A nanobody against a ParB/Sulfiredoxin domain

A single tyrosine was the only aromatic residue in a target site otherwise made of arginines, other polar residues and nonpolar side chains. The site spanned helix, strand and loop in a ParB/Sulfiredoxin domain-containing protein from an Anaerolineaceae bacterium.

Target sequence: MQPQLVLTIMDNFATEAFNQAVRKGTWRAIVSWFTRQCNCLLPLDRDKLRRIMRGQRYLGLQTVPLDQIVGSEGRHQEFDRAFFPRQTHTMERWLSLAKAHYQSVTLPPINLIKVDNNYFVTDGNHRISVARALEQQFIEAEVVEVLTAVPFPSPC

Starting nanobody sequence: QVQLVETGGGLVQPGGSLRLSCAASGFTFSDSEVGWARQVPGKGLEWVSYIYSDDDPNYQDSVKGRFTISRDNAKSTVYLQMNSLKPEDTAVYYCATDDEGSLVIFMMDSWGQGTQVTVSS

Co-folded model of the target and the binder:
Amino acid sequence: MQPQLVLTIMDNFATEAFNQAVRKGTWRAIVSWFTRQCNCLLPLDRDKLRRIMRGQRYLGLQTVPLDQIVGSEGRHQEFDRAFFPRQTHTMERWLSLAKAHYQSVTLPPINLIKVDNNYFVTDGNHRISVARALEQQFIEAEVVEVLTAVPFPSPC
Amino acid sequence: QVQLVETGGGLVQPGGSLRLSCAASGFTFSDSEVGWARQVPGKGLEWVSYIYSDDDPNYQDSVKGRFTISRDNAKSTVYLQMNSLKPEDTAVYYCATDDEGSLVIFMMDSWGQGTQVTVSS
Repeated sequence: MQPQLVLTIMDNFATEAFNQAVRKGTWRAIVSWFTRQCNCLLPLDRDKLRRIMRGQRYLGLQTVPLDQIVGSEGRHQEFDRAFFPRQTHTMERWLSLAKAHYQSVTLPPINLIKVDNNYFVTDGNHRISVARALEQQFIEAEVVEVLTAVPFPSPC
Repeated sequence: QVQLVETGGGLVQPGGSLRLSCAASGFTFSDSEVGWARQVPGKGLEWVSYIYSDDDPNYQDSVKGRFTISRDNAKSTVYLQMNSLKPEDTAVYYCATDDEGSLVIFMMDSWGQGTQVTVSS
């Protein structure tokens, strides 16, 4: 396949994948409204966590189920619970990561904090969103476990 | 350029005390969070203590009541006072920080070279 044709096909696929992710996010919002299911990412509130933290463990590189990533530090409003985009202004970064995936570019692992049985992303929100849109089940992550004196609240 | 230098390690008998210092330069120390981690021989890296920019300390359960973390912003230095030392406290002790104030020490981007603490009779 000619290099220029390959690049054009990757651009078209990445754009369609983004549009599909936005459509899936729209349908999730509609369905969650009718079924009263939570469709939000949980915020990782730094001040609340620091008050109950009693330990940290470096777990290293782990293969993590995408559906166990329930929240985000700092970007919880940009994506829904399945990490589909809620906003279109991040499209350029999303497309860049989708193209990098098809070009087999090696990216660093995402960074997750594990609290109880749930994961919160500190770096890699767009990579999770792309992985979910590509229907992947797992993602590679550097994981740090935070041990708490009481269960971390889950308001959704 | 961020630099952290640990000092104060050494050999001590069980029940003894040591005071570690972490001298910092190359960033705004008063806004930073600084933590201590230790590498136990033959095991992984574990968190020991953390001090936030407002002087609020936090400790691993196994060192609570024995270790005290403190900071001196005028000297850009963090201290770890270690009392009632046990053989299981033997490790290389590292201090760490970053300019964004990471919540977890293992995601910090600046680390010292480490100081050896050996607790042996």

All structures and binding outcomes here were computed, not measured. Residues are numbered sequentially along each chain, without an antibody numbering scheme. Every mutation was made in the binder, on the best design so far, called the template. The first template was the starting nanobody, which the model could not place on the target with confidence.

The first variant combined D99K, I105F and M107Y in CDR3, and in this model it appeared worse at binding. The mutations reversed a charge and added two aromatic rings, but the binder still had no reliable position, so contacts could not explain the decline. The template was kept.

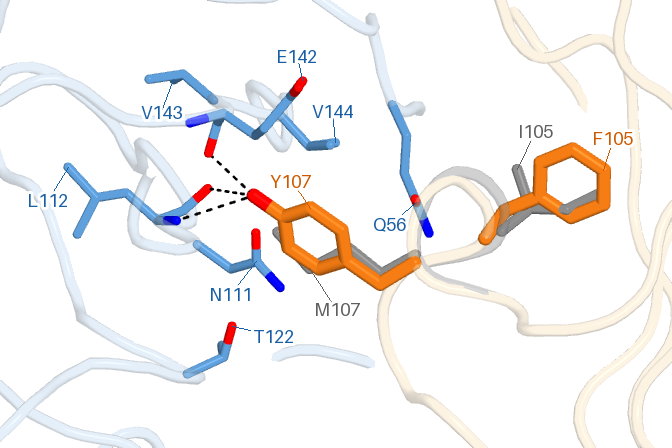
M107Y and I105F near target Q56, N111, L112, E142 and V144, with old side chains in gray, new ones in orange and target residues in blue. These views use one predicted model apiece and draw its polar contacts as dashes; the text counts only contacts that most of the models share.

The predicted affinity of a variant with D56E in CDR2 and M107F in CDR3 came out far ahead. The binder now took a defined position, with F107 against target N111, L112, E142 and V144, while its E56 only grazed target R50. A rigid, nonpolar ring plausibly suited that strand surface better than flexible methionine, although the two mutations were not tested separately. This variant became the template.

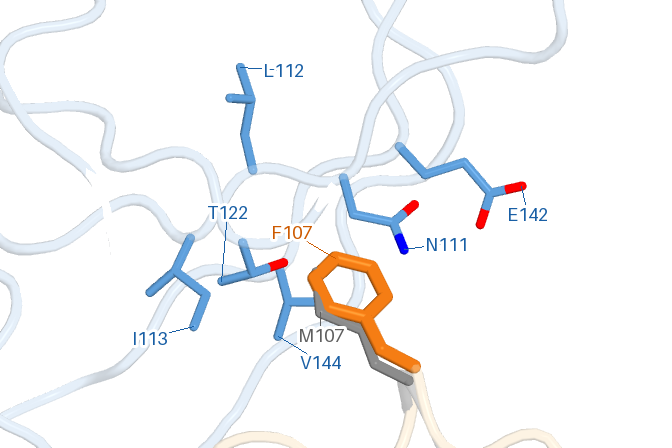
M107F with target N111, L112, I113, T122, E142 and V144.

After Y52D in CDR2 and F107I, the binder was predicted to hold the target far more loosely. Binder Y52 had rested against target R50, and F107 against the strands. With a small acid and a branched aliphatic residue in their places, the model could no longer settle on a binding position. Losing either broad ring may have been responsible, and both mutations were discarded.

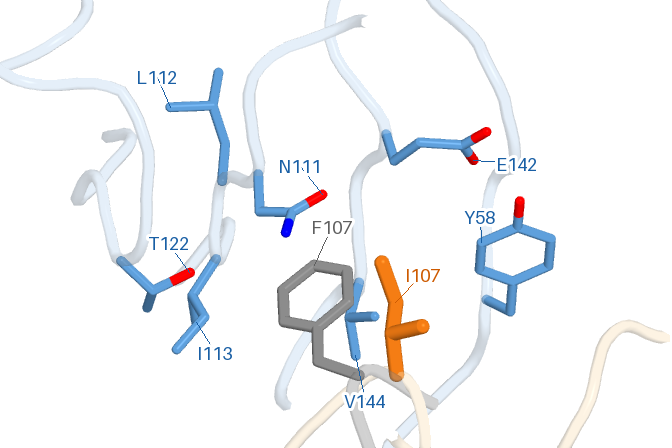
F107I with target Y58, N111, L112, I113, T122, E142 and V144.

With Y50L in CDR2, binding was expected to increase. Tyrosine and leucine alike made only glancing contact with target Q56, and binder N58 lost a hydrogen bond to the backbone of target M53. The contacts therefore did not explain the gain, though a smaller side chain may have let its neighbors settle better. Y50L was carried into the template.

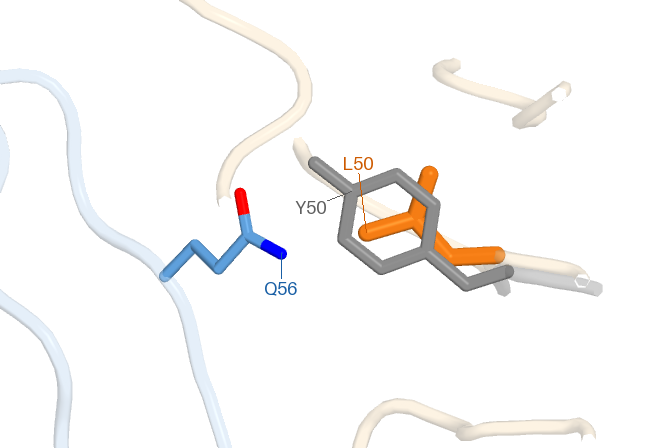
Y50L beside target Q56.

The computed outcome of Y52F together with D98P and D99K in CDR3 was strongly negative for binding. F52 lay against target R50 as tyrosine had, and positions 98 and 99 had no lasting contact with the target before or after. The changes appeared elsewhere. Binder D61 lost its backbone hydrogen bond and packing with target R54, binder N58 shifted its hydrogen bond from the backbone of target R50 to that of M53, and binder S102 gained one to target E73. The template stood.

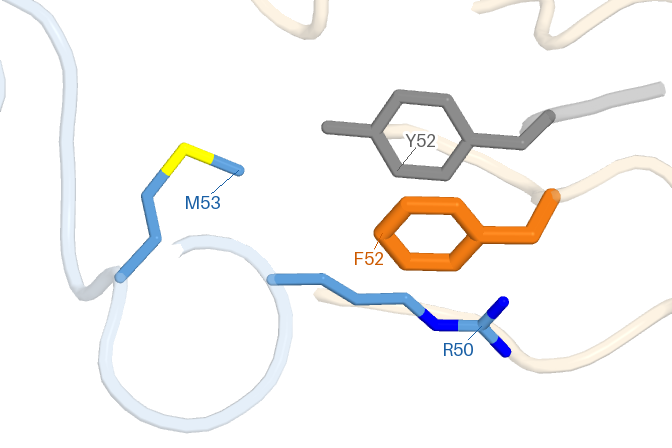
Y52F with target R50 and M53.

In silico, a variant with only Y52F and D99K was on par with the template in affinity. F52 again met target R50 and K99 stayed out of contact, while binder N58 gained a hydrogen bond to the backbone of target M53 and the backbone of binder L103 gained one to target Q56. The variant was not kept, but it differed from the preceding one only at position 98, which implicated D98P in that large loss. Proline restricts the backbone and may have distorted CDR3 without touching the target itself.

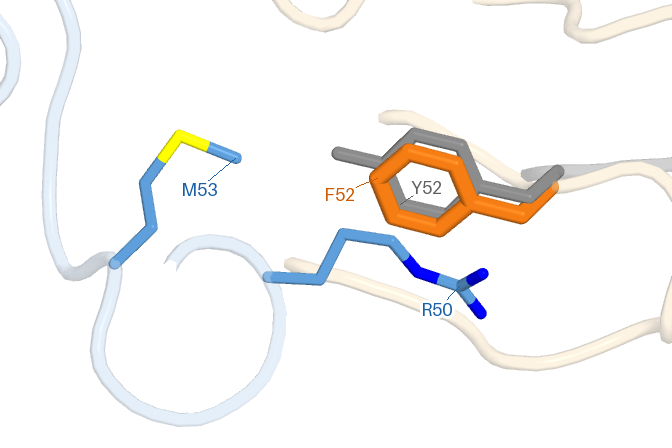
Y52F, from the variant with D99K, beside target R50 and M53.

In this model, S32A in CDR1 with L50Y and Y59R in CDR2 appeared to leave the binder far worse at binding. Position 32 had no stable contact either way, position 50 still brushed target Q56, and position 59 still brushed target R54. Binder D61 lost its packing on R54. Undoing the favorable Y50L probably contributed, but the loss could not be divided among the mutations, and none was retained.

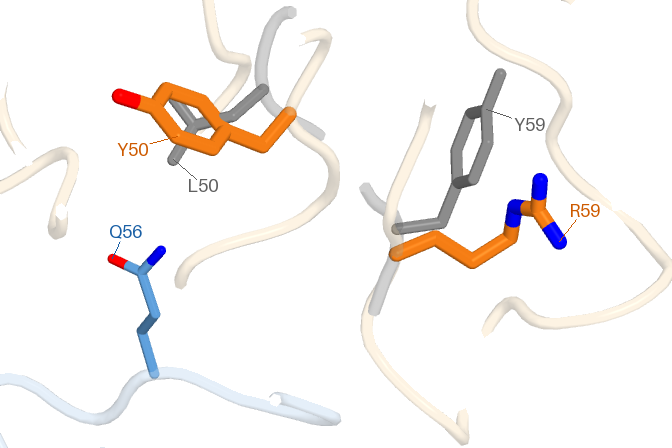
L50Y and Y59R, with target Q56.

The predicted affinity of the CDR3 variant F106M came out far behind. F106 had spread across target Q56, R57, Y58 and V144, whereas methionine reached only Y58 and V144. Both side chains are hydrophobic, so this single mutation suggested that shape mattered: a flat ring could cover a stretch of strand that a thin, flexible chain could not. The template kept F106.

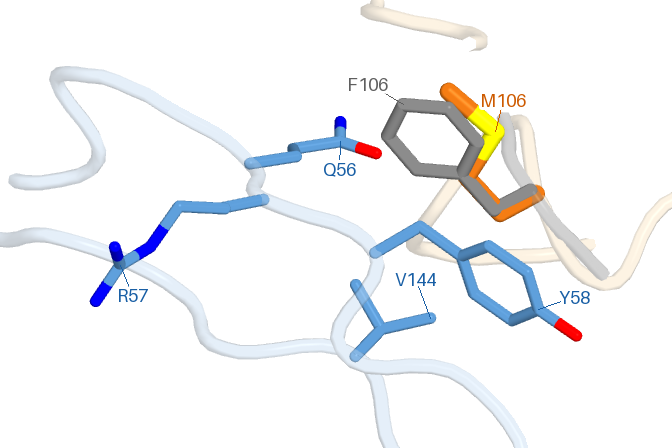
F106M with target Q56, R57, Y58 and V144.

After Y52F, P57T and Y59R, all in CDR2, the modelled binder held the target more tightly. F52 kept the contact with target R50, and T57, like the proline before it, had no persistent contact. R59 lightly touched target M53 as well as R54, and binder E56 now packed on target R50. Removing the proline may have let the loop bring this acidic residue closer to the arginine, although no variant isolated that effect. All three mutations entered the template.

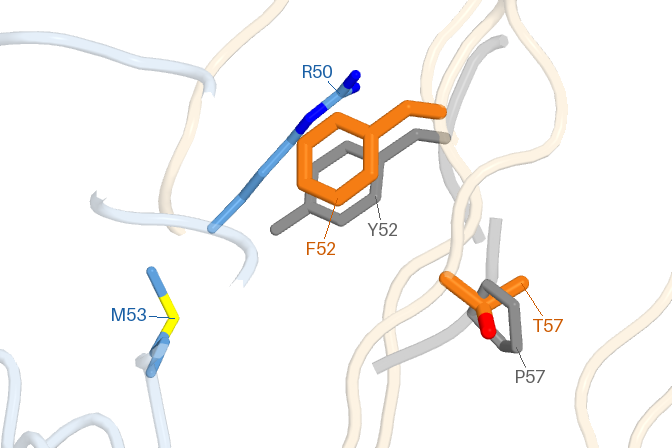
Y52F and P57T, with target R50 and M53.

With L103I in CDR3, binding was expected to stay level. Leucine had packed against target L44, R46 and I113, and isoleucine kept R46 and I113 while exchanging L44 for L49. This patch apparently accepted either branching pattern in a nonpolar side chain of the same size. The template was unchanged.

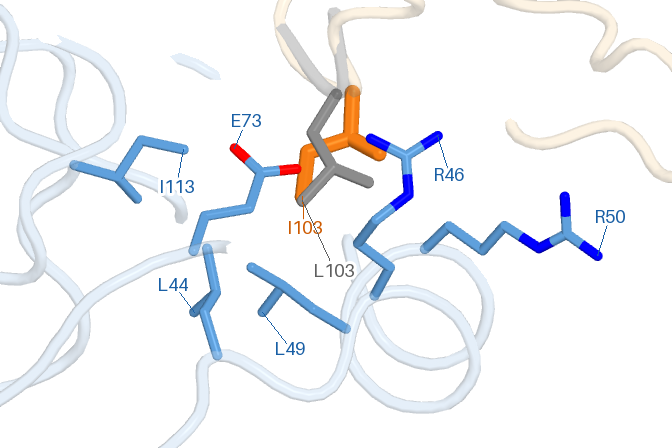
L103I with target L44, R46, L49, R50, E73 and I113.

The computed effect of R59T, L103G and F107L on binding was sharply negative. The binder no longer had a dependable position on the target. R59 had made only light contact, so the likelier causes lay in CDR3, where glycine removed the side chain that met target L44, R46 and I113, and leucine replaced the ring on the strands. Their shares were unknown, and the variant was dropped.

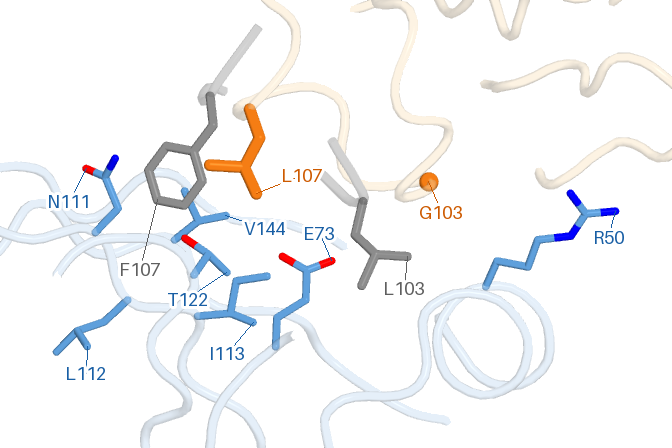
F107L and L103G with target R50, E73, N111, L112, I113, T122 and V144.

In silico, the affinity of a variant with I105L and F107Y declined steeply. L105 preserved the backbone hydrogen bond to target Q56. Y107 kept the packing of phenylalanine and added hydrogen bonds to the backbone of target L112, E142 and V144, while binder L103 moved off target I113 onto R50 and M53. Burying a hydroxyl costs it its interactions with water, and the new bonds may not have repaid that cost or the displacement of L103. I105L could also have contributed. Neither mutation was kept.

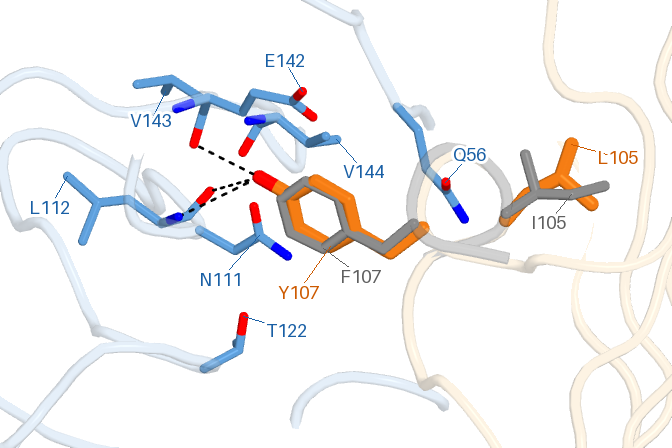
F107Y and I105L with target Q56, N111, L112, T122, E142, V143 and V144.

In this model, L50H and F106W appeared to leave the binder no better or worse at binding. H50 lost the faint contact with target Q56, while W106 covered target Q56, Y58 and V144 as phenylalanine did in this template. Binder E33 gained a salt bridge to target R46 and the backbone of binder L103 bonded to target Q56, but binder G101 lost its backbone hydrogen bond to R46. Position 106 seemed to tolerate a larger ring, unless the two mutations offset each other. The template remained.

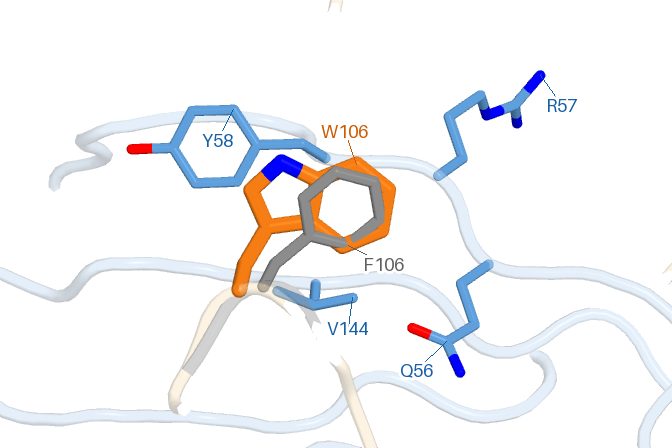
F106W with target Q56, R57, Y58 and V144.

The predicted affinity of the reversion F52Y came out even. Either ring rested on target R50, and binder L103 gained contact with the same arginine. The hydroxyl thus seemed unimportant, which suggested that the earlier gain from the three CDR2 mutations owed more to P57T, Y59R or both. F52 was retained.

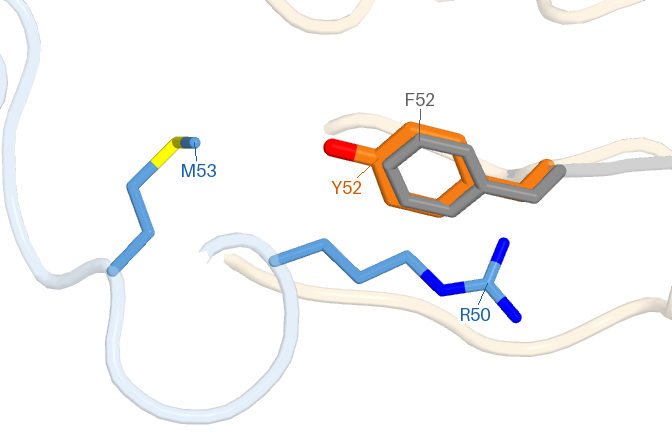
F52Y with target R50 and M53.

After L103W, the binder was predicted to hold the target more loosely. Tryptophan kept target R46 and I113, gave up L44, and reached L49, M53 and V146. It also hydrogen-bonded to target E73 and, through its backbone, to Q56. Binder E33 gained a salt bridge to target R46 and binder N58 a hydrogen bond to the backbone of target M53, but binder V104 lost its packing on target Q56. The bulky ring may have pushed the neighboring loop out of place, outweighing the added contacts. The template kept L103.

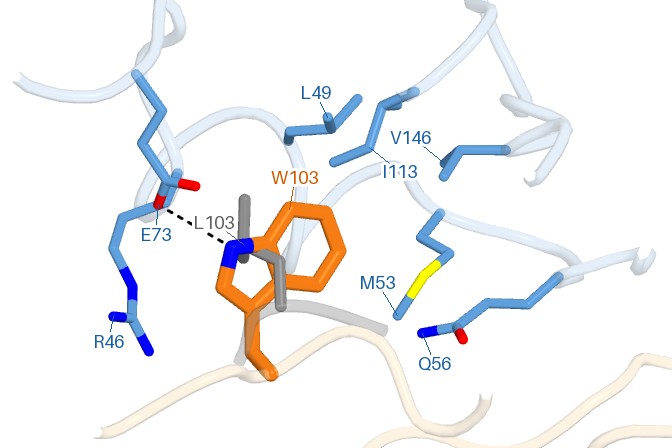
L103W with target R46, L49, M53, Q56, E73, I113 and V146.

The best design overall was therefore the template carrying Y50L, Y52F, D56E, P57T, Y59R and M107F. It had a confidently modelled interface and was predicted to bind far better than the starting nanobody.

Final sequence: QVQLVETGGGLVQPGGSLRLSCAASGFTFSDSEVGWARQVPGKGLEWVSLIFSDDETNRQDSVKGRFTISRDNAKSTVYLQMNSLKPEDTAVYYCATDDEGSLVIFFMDSWGQGTQVTVSS

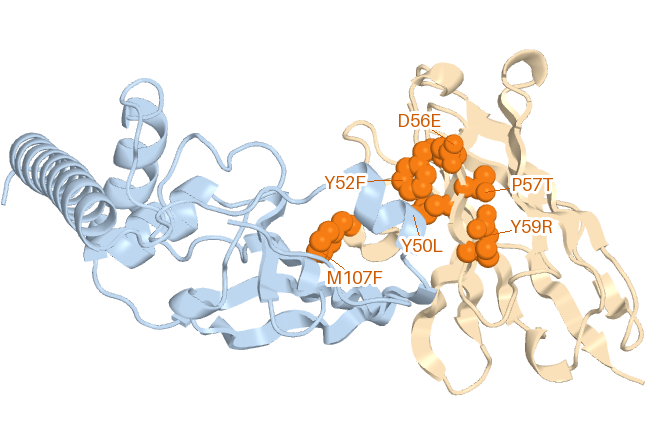
The final complex, with the target in pale blue, the binder in pale orange and side chains that differ from the start as orange spheres.

Against this target, the predictions favored a hydrophobic CDR3 laid over the strands. They favored phenylalanine at binder position 107, against target N111, L112, E142 and V144, and an aromatic ring at 106, against target Q56, Y58 and V144. Leucine or isoleucine suited position 103, near target R46 and I113. Binder V104 added packing, and the backbones of binder G101 and I105 hydrogen-bonded to target R46 and Q56, respectively.

Around the target's arginines, the favored design supplied acids and rings. Target R50 met phenylalanine or tyrosine at binder position 52, a salt bridge from binder D54, packing from binder E56 and a hydrogen bond to its backbone from binder N58. In the binder's framework, D61 paired with target R54, and W47 lay on target M53, G55 and Q56. Leucine was preferred to tyrosine at binder position 50.

The predictions argued against methionine at binder position 106, tryptophan at 103 and proline at 98. They also disfavored variants with isoleucine, leucine or tyrosine at 107, aspartate at 52 or glycine at 103, although these were seen only alongside other mutations. Additional contacts and hydrogen bonds were not in themselves a sign of better predicted binding.